Mutational analysis of a minibinder designed against GreA

The target was transcription elongation factor GreA from a Candidatus Colwellbacteria bacterium.

Target sequence: MAKEVKEYLTIEKKKELELELNNLKTVRRKEIADAIEWSKSLGDLAENAEYSQAREDQARCEARIGELETILQNAIITNSNESRNGVSVGSVVVVNNMESEEINTFTIVGSEEVDLDSGKISNESPLGSALLGKNEGDTVTFMAPKGQVNYKIKKIN

Starting binder sequence: SSELDEIMEALVKAETPEERKEYYKKLRKNPKYKKYYDYLKKNRPGIFSQVYDSLGDDPAGFLWVLFDVFGLSEKQRQKYLKEYKKFLKKINQ

This is the structural model for those sequences.
């Protein structure tokens, strides 16, 4: 059965998959190889449940490695002819407060660059983190003193 | 007041929004805090004042928006404690 693997990945998801792949290729693969060698040294492969388990683990590990390599090789991760992958650090985000209809502009920055007077908010803040990865037209919800607030993303620069 | 001092220090030192919730309630009931809020609004008029007007309707809500909606770090929250201490010196002259 052929599976479709052509999807755009967020930067965060790409990094997550790369870390998994590296762990499988460097740590897990070696653990399984060691387990196979140890079980073979016991000398009775026909009745060796540890060998059978280690071989199953090897098959699953290699299948996942192949799957991840295909995803990372064939997926469109970033396309210079397409919009950026939503709000990211450095993005200037224009939002509409859906309750008050006010328009606000925020710039997503690292915590050391926060400047609330100029609208620079941390990517780690509740508001900044809620905006990360969102696209124009998305709604972001957070709690404020007046209750639940809904911002609609109007524009990402 | 020593009560307001304790509230301000706790708000700055607390690590989570849940830890700060009770202190916002106490802050709202402290009449001296309103004077500090007015001092801040006058001396820091930018996005803080605008954001409060749209998100909160009392002086304690202003610090809630800053500390827990915009998520200031402890280092940044310490700046507001320093401003509070400057305010205290001005009213005590």
């Amino acid at each position: 059965m052929a599976k479709e693997v052509k999807e755009y990945l967020t930067i965060e998801k790409k990094k997550e998959l790369e870390l998994e792949l590296n762990n499988l290729k460097t740590v897990r693969r070696k653990e399984i190889a060691d387990a196979i060698e140890w079980s073979k040294s016991l000398g009775d492969l026909a009745e060796n449940a540890e060998y059978s388990q280690a071989r199953e683990d090897q098959a699953r590990c290699e299948a996942r490695i192949g799957e991840l390599e295909t995803i990372l090789q064939n997926a469109i991760i970033t396309n210079s002819n397409e919009s950026r992958n939503g709000v990211s650090v450095g993005s200037v985000v224009v939002v509409n407060n859906m309750e008050s209809e006010e328009i606000n502009t925020f710039t997503i920055v690292g915590s050391e660059e926060v400047d609330l007077d100029s609208g620079k908010i941390s990517n780690e803040s509740p508001l900044g983190s809620a905006l990360l990865g969102k696209n124009e037209g998305d709604t972001v919800t957070f709690m404020a003193p007046k209750g639940q607030v809904n911002y609609k993303i109007k524009k990402i620069n | 007041s020593s009560e307001l001092d304790e509230i301000m220090e706790a708000l700055v030192k607390a690590e989570t929004p849940e830890e700060r919730k009770e202190y916002y309630k106490k802050l709202r009931k402290n009449p001296k805090y309103k004077k500090y809020y007015d001092y801040l609004k006058k001396n820091r008029p930018g996005i803080f004042s605008q954001v409060y007007d749209s998100l909160g309707d009392d002086p304690a809500g202003f610090l809630w928006v800053l500390f827990d909606v915009f998520g200031l770090s402890e280092k940044q929250r310490q700046k507001y404690l320093k401003e509070y201490k400057k305010f205290l010196k001005k009213i005590n002259q």

All structures and binding outcomes described here are computed predictions, with no affinity measurements behind them.

The first variant combined S54H and L55V in the binder's fourth helix. Ser54 had hydrogen-bonded to target Glu102, while Leu55 lay against target Phe142, Ala144 and Val149 and formed a backbone hydrogen bond with Lys146. The pair was predicted to make a poorer binder than the parent sequence, meaning the best design so far. No reliable pose emerged; valine may have been too short for the hydrophobic patch, although the histidine could also have contributed.

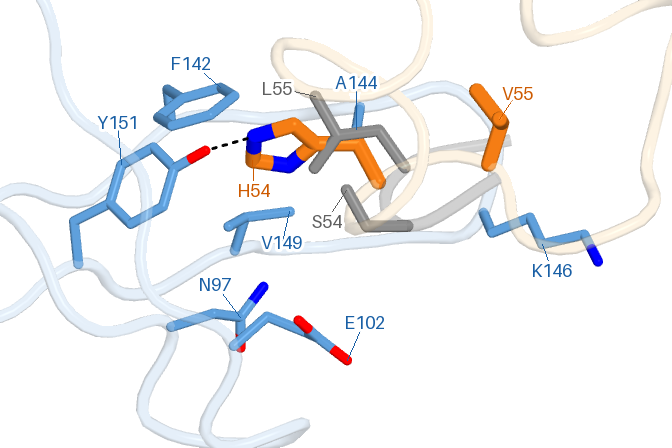
S54H and L55V near target Glu102, Phe142 and Val149, with old side chains in gray, new ones in orange and target residues in blue. Throughout, dashed lines are the polar contacts of just the one model drawn; the text counts only contacts that most of the models share.

L55T, V65I and V69K altered Leu55 and two residues of the fifth helix: Val65, which touched target Pro145, and Val69, which met target Phe142 and shared a backbone hydrogen bond with Leu127. The predicted consequence for complex formation was a large loss. The binder could not be placed with confidence, plausibly because polar and charged groups now faced a nonpolar surface.

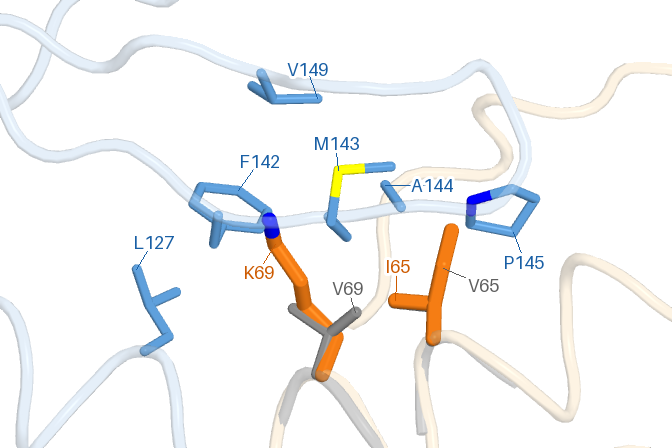
V69K and V65I, laid onto the parent pose, near target Leu127, Phe142 and Pro145.

Q76E changed a sixth-helix glutamine that contacted target Val114 and hydrogen-bonded to the backbone of Ser111. In complex with the target, this variant was predicted to bind far less favorably than the parent sequence. Its pose was uncertain. Glutamate keeps the shape of glutamine but cannot donate a hydrogen bond, and its charge may have been poorly accommodated here.

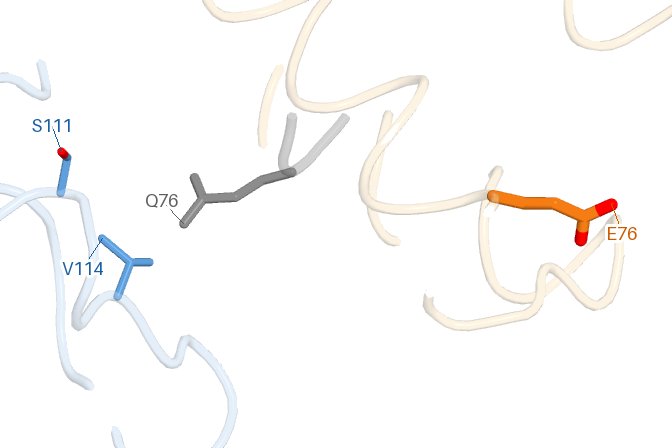
Q76E, laid onto the parent pose, beside target Ser111 and Val114.

The binder was next changed by D53K, at a fourth-helix aspartate that only grazed target Lys146. What followed was a predicted impairment of binding. No dependable pose was obtained, and so slight an original contact did not explain the result.

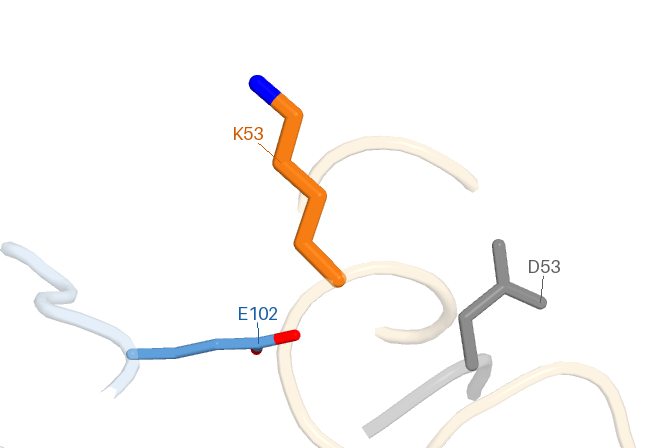
D53K, laid onto the parent pose, near target Glu102.

L55I and D57N replaced the leucine on the target's Phe142 patch and a loop aspartate resting against target Lys146. In their presence, predicted binding appeared greatly diminished. The complex was poorly defined. Although chemically conservative, the mutations changed side-chain branching and removed a negative charge near a lysine, and either could have mattered.

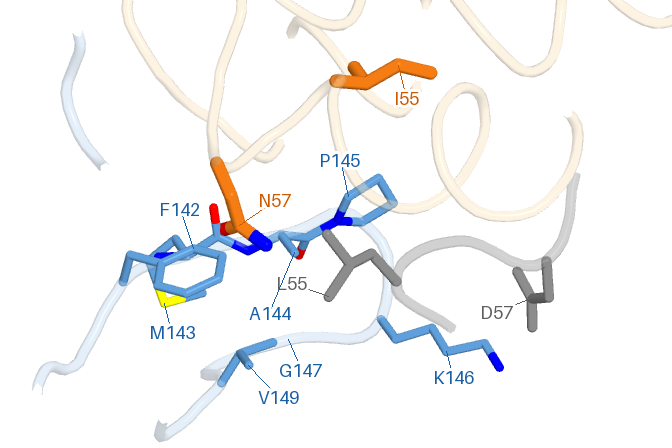
L55I and D57N, laid onto the parent pose, near target Phe142, Lys146 and Val149.

I47F and L55D paired a change at Ile47, which leaned on target Leu116 from the fourth helix, with another at Leu55. They were predicted to leave a far poorer binder. No credible pose was found. Burying aspartate against the Phe142 patch would probably be costly, though the added bulk at position 47 was not tested separately.

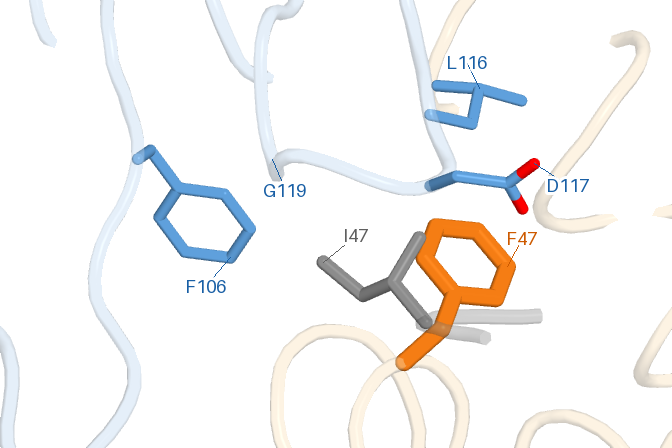
I47F near target Phe106, Leu116 and Asp117.

S54L alone replaced the serine that hydrogen-bonded to target Glu102. The predicted consequence was a gain in binding, and the variant became the parent sequence. Leu54 lay against target Phe142, Ala144 and Val149 and made the backbone hydrogen bond to Lys146, taking over the role of Leu55. Binder Asp53 gained a hydrogen bond to target Asn97, and Ile47 a backbone hydrogen bond to target Asp117. The segment seemed to have reseated, keeping a leucine on the patch while making additional polar contacts.

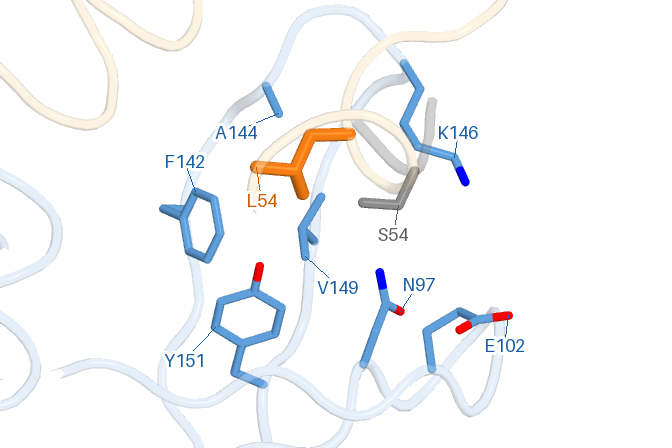
S54L among target Glu102, Phe142, Ala144 and Val149.

W64E, V69I and F70Y were then combined. Trp64, in the fifth helix, had covered target Ala144 and Pro145; Val69 met target Leu127 and Phe142; and Phe70, in the following loop, sat among target Phe106, Leu116, Ile121 and Leu127. The variant was computed to bind less favorably than the parent sequence. Glu64 retained only Pro145, while Ile69 and Tyr70 kept their partners and Ile69 added a backbone hydrogen bond to target Ser125. Binder Ile47 and Asp53 lost contacts with target Asp117 and Lys146, respectively. Removing the indole or placing a hydroxyl in a nonpolar pocket may have been responsible.

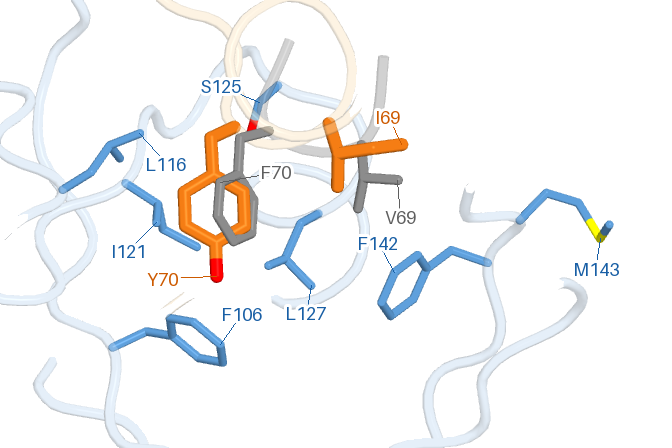
F70Y and V69I near target Phe106, Leu116, Ile121 and Leu127.

G46F and Q50L changed two fourth-helix residues: Gly46 had brushed target Leu116 and Asp117, and Gln50 had contacted target Gly119. What followed was a predicted enhancement of binding, and both were carried forward. Phe46 rested on target Asp117 and Ser118, Leu50 reached target Asn104 and Phe106, and Asp53 settled against target Ser100. The added nonpolar surface presumably outweighed the loss of the Ile47 backbone hydrogen bond and of the contact between Trp64 and target Ala144.

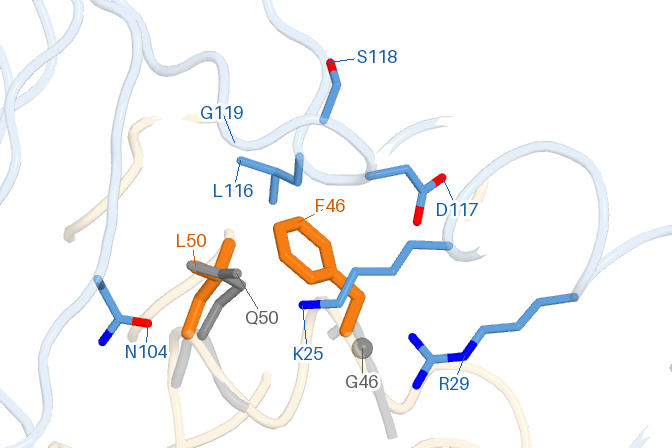
Q50L and G46F, with the old binder laid onto the new pose, near target Asn104, Asp117 and Ser118.

D53N and L55F were made on this new parent. Asp53 now hydrogen-bonded to target Asn97 and Ser100 and touched Glu102, whereas Leu55 only skimmed target Pro145 and Lys146. With these mutations, modelled binding appeared diminished. Asn53 kept Ser100 and made a backbone hydrogen bond to Lys146, but lost Asn97. Phe55 lay on Pro145, and target Ala144 exchanged binder Leu54 for Val69. Asparagine may have fitted the polar site less well, although its effect was not isolated.

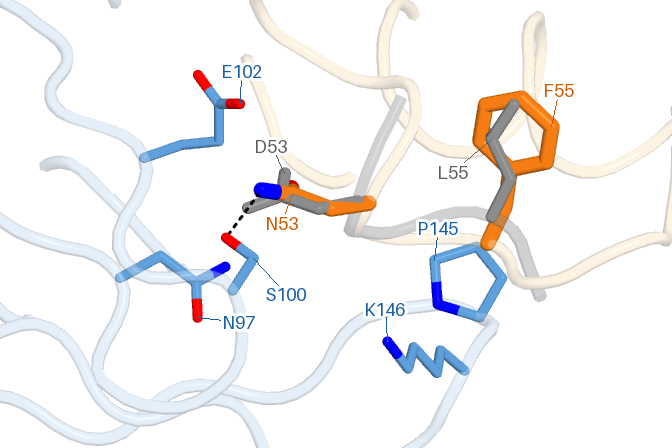
D53N and L55F, with the old binder laid onto the new pose, near target Asn97, Ser100 and Pro145.

D53P changed only the aspartate bonded to target Asn97 and Ser100. It was predicted to leave a poorer binder than the parent sequence. Pro53 touched target Glu102 and made a backbone hydrogen bond to Lys146, and binder Trp64 replaced Leu54 against target Ala144. Proline lacks a polar side chain and constrains a helix, so lost hydrogen bonds and altered geometry were both plausible causes.

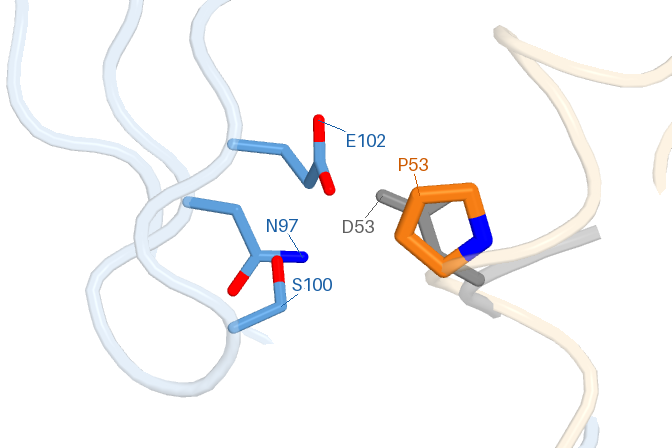
D53P beside target Asn97, Ser100 and Glu102.

I47K and L66I altered residues of the fourth and fifth helices that both contacted target Leu116. The predicted consequence was a loss of binding strength. Ile66 stayed on Leu116, but Lys47 merely grazed target Asp117 and the pose shifted. Binder Phe48 moved onto target Phe106, Leu116 and Gly119, while Phe46 left Asp117, Asp53 drew back from Ser100, and Val69 lost its backbone bond to Leu127. The rearrangement suggested that position 47 was better suited to nonpolar contact than to charge pairing.

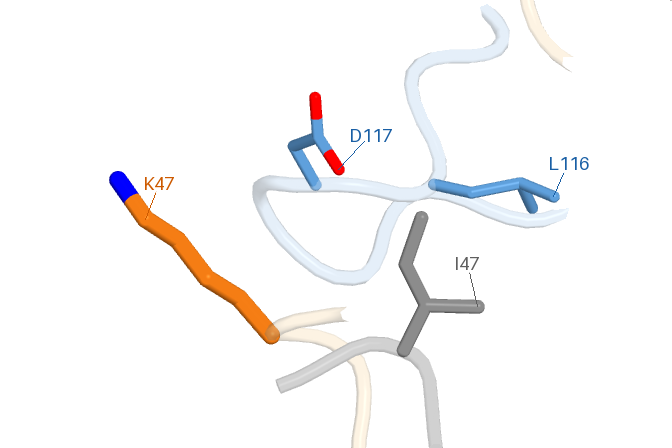
I47K beside target Leu116 and Asp117.

F46L and Y80F replaced the ring lying over target Asp117 and Ser118 and a sixth-helix tyrosine marginally touching target Leu116. Simulations of the complex predicted less favorable binding for the variant than for the parent sequence. Leu46 scarcely reached Asp117, Phe80 had no persistent partner, and binder Leu50 and Asp53 lost close contact with target Asn104 and Ser100, respectively. A broad ring probably covered this target loop better than leucine.

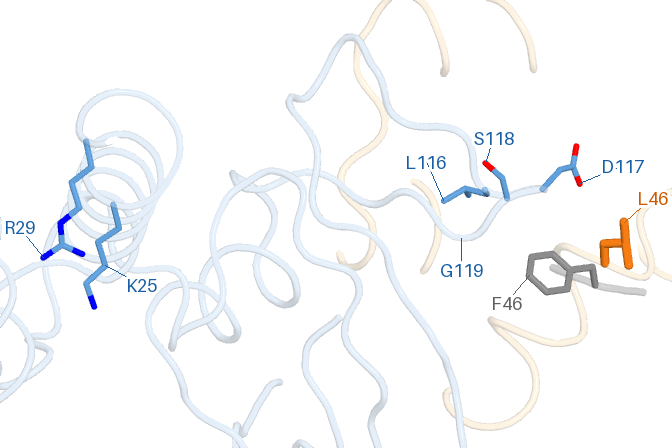
F46L near target Leu116, Asp117 and Ser118.

D53E, G61A and V69I changed the aspartate at the Asn97 site, a fifth-helix glycine just reaching target Pro145, and the valine beside target Leu127 and Phe142. What followed was a large predicted impairment. Glu53 nevertheless hydrogen-bonded to target Asn97, Ser100 and Asn104, Ala61 met Pro145, and Ile69 kept the contacts of valine. These interactions did not account for the loss, though all three side chains were larger and may have strained the fit.

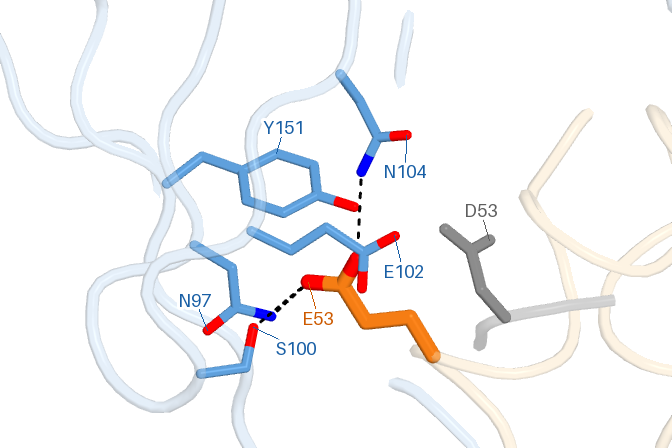
D53E among target Asn97, Ser100, Glu102 and Asn104.

F46Y and Q76L modified the ring on target Asp117 and Ser118 and the glutamine on target Val114. In their presence, predicted binding appeared weaker. Tyr46 extended to target Gly119 and Leu76 remained on Val114, while binder Asp53 lost close contact with target Ser100. The local contacts were preserved and offered no clear explanation.

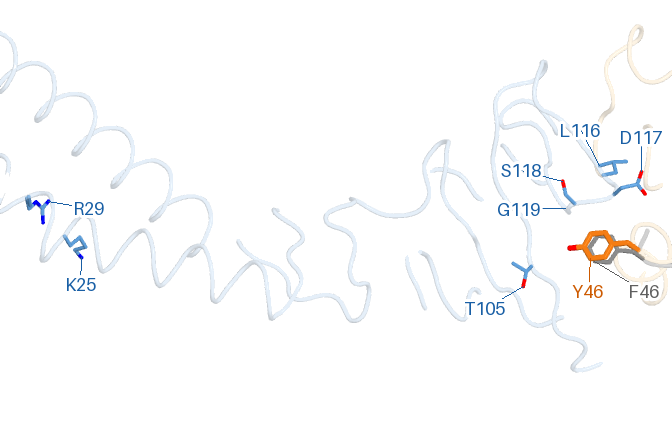
F46Y near target Asp117, Ser118 and Gly119.

L54D and G56I replaced the leucine lodged against target Phe142, Ala144, Val149 and Tyr151 and a loop glycine at the fringe of target Lys146. They were predicted to leave a poorer binder. The pose shifted: Asp54 hydrogen-bonded to target Ser100, close to the like charge of Glu102, Ile56 met target Pro145, and Leu55 returned to Phe142 and Ala144. Asp53 lost its bonds to target Asn97 and Ser100. The patch apparently recruited the neighboring leucine at the expense of the polar contacts.

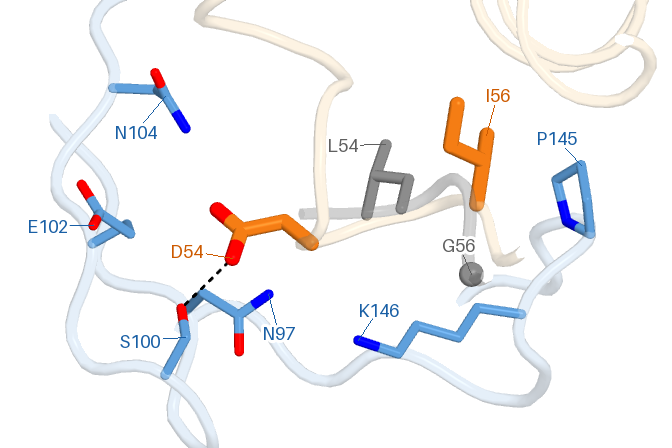
L54D and G56I, with the old binder laid onto the new pose, near target Ser100, Glu102 and Pro145.

L55M changed a leucine that, in the parent sequence, only brushed target Pro145 and Lys146. It made essentially no difference to predicted binding and was not retained. Met55 was equally peripheral, and binder Val69 gained contact with target Ala144. With Leu54 occupying the patch, position 55 seemed to tolerate a similar nonpolar residue.

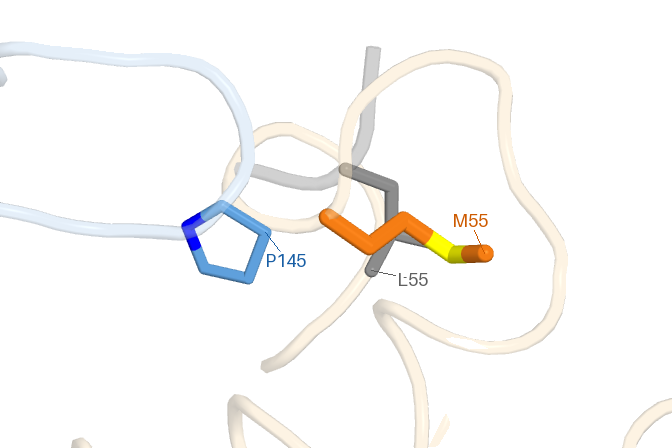
L55M beside target Pro145.

N43H, I47V and G71A altered a third-helix asparagine without a lasting target contact, the isoleucine on target Leu116, and a loop glycine grazing target Ser125. This variant was predicted to bind more favorably than the parent sequence, and all three mutations were kept. His43 remained unengaged, Val47 touched both Leu116 and Asp117, and Ala71 rested against Ser125. These small adjustments may have tightened the fit, although Leu54 lost target Ala144 and binder Lys75 approached the like charge of target Arg64. No single mutation could be credited.

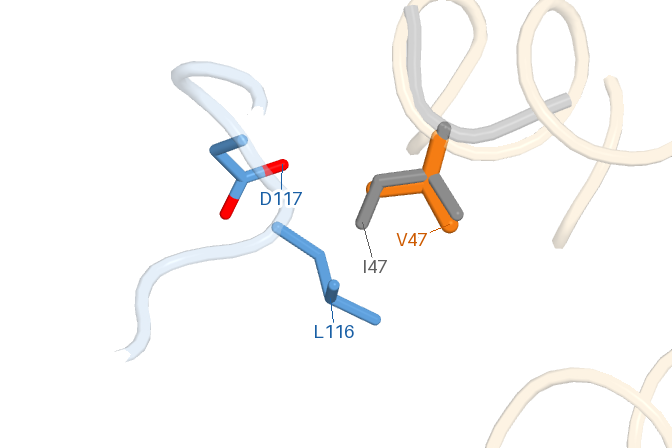
I47V, with the old binder laid onto the new pose, beside target Leu116 and Asp117.

The best design thus carried N43H, G46F, I47V, Q50L, S54L and G71A. It was predicted to bind far better than the starting design, with a confidently modelled interface.

Final binder sequence: SSELDEIMEALVKAETPEERKEYYKKLRKNPKYKKYYDYLKKHRPFVFSLVYDLLGDDPAGFLWVLFDVFALSEKQRQKYLKEYKKFLKKINQ

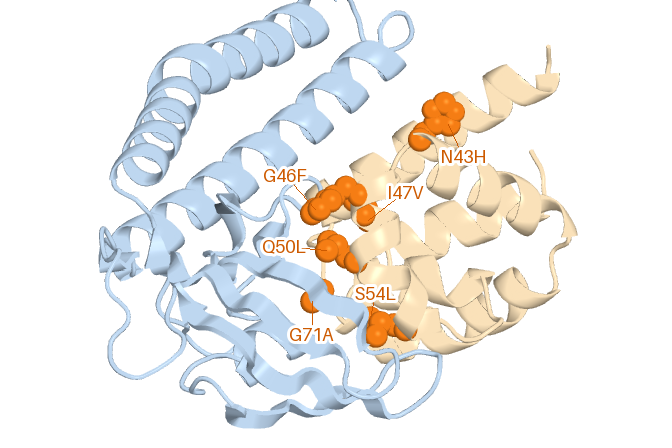
The final complex, with the target in pale blue, the binder in pale orange and side chains differing from the start as orange spheres.

Taken together, the predictions favored nonpolar coverage of two target regions. The patch formed by Phe142, Val149 and Tyr151 was best served by leucine at binder position 54, the only mutation shown to improve predicted binding on its own, with Trp64 and Val65 on nearby target Pro145. The region around target Phe106, Leu116, Ile121 and Leu127 was covered by binder Phe70, Leu50, Val47, Leu66 and Leu72. At its edges, the favored design placed phenylalanine at position 46 over target Asp117 and Ser118, and alanine at position 71 against target Ser125.

Polar contacts bordered these regions. Aspartate was preferred at binder position 53, facing target Asn97 and Ser100, and glutamine at position 76, facing target Ser111 and Val114. Binder Tyr52 hydrogen-bonded to target Glu102, Arg44 and Lys79 formed salt bridges with target Asp117, and Leu54 and Val69 made backbone hydrogen bonds to target Lys146 and Leu127, respectively. The predictions argued against replacing Asp53, introducing glutamate at position 76, or placing charges at the nonpolar positions 47, 54, 64 and 69, although those last changes were tested only alongside other mutations.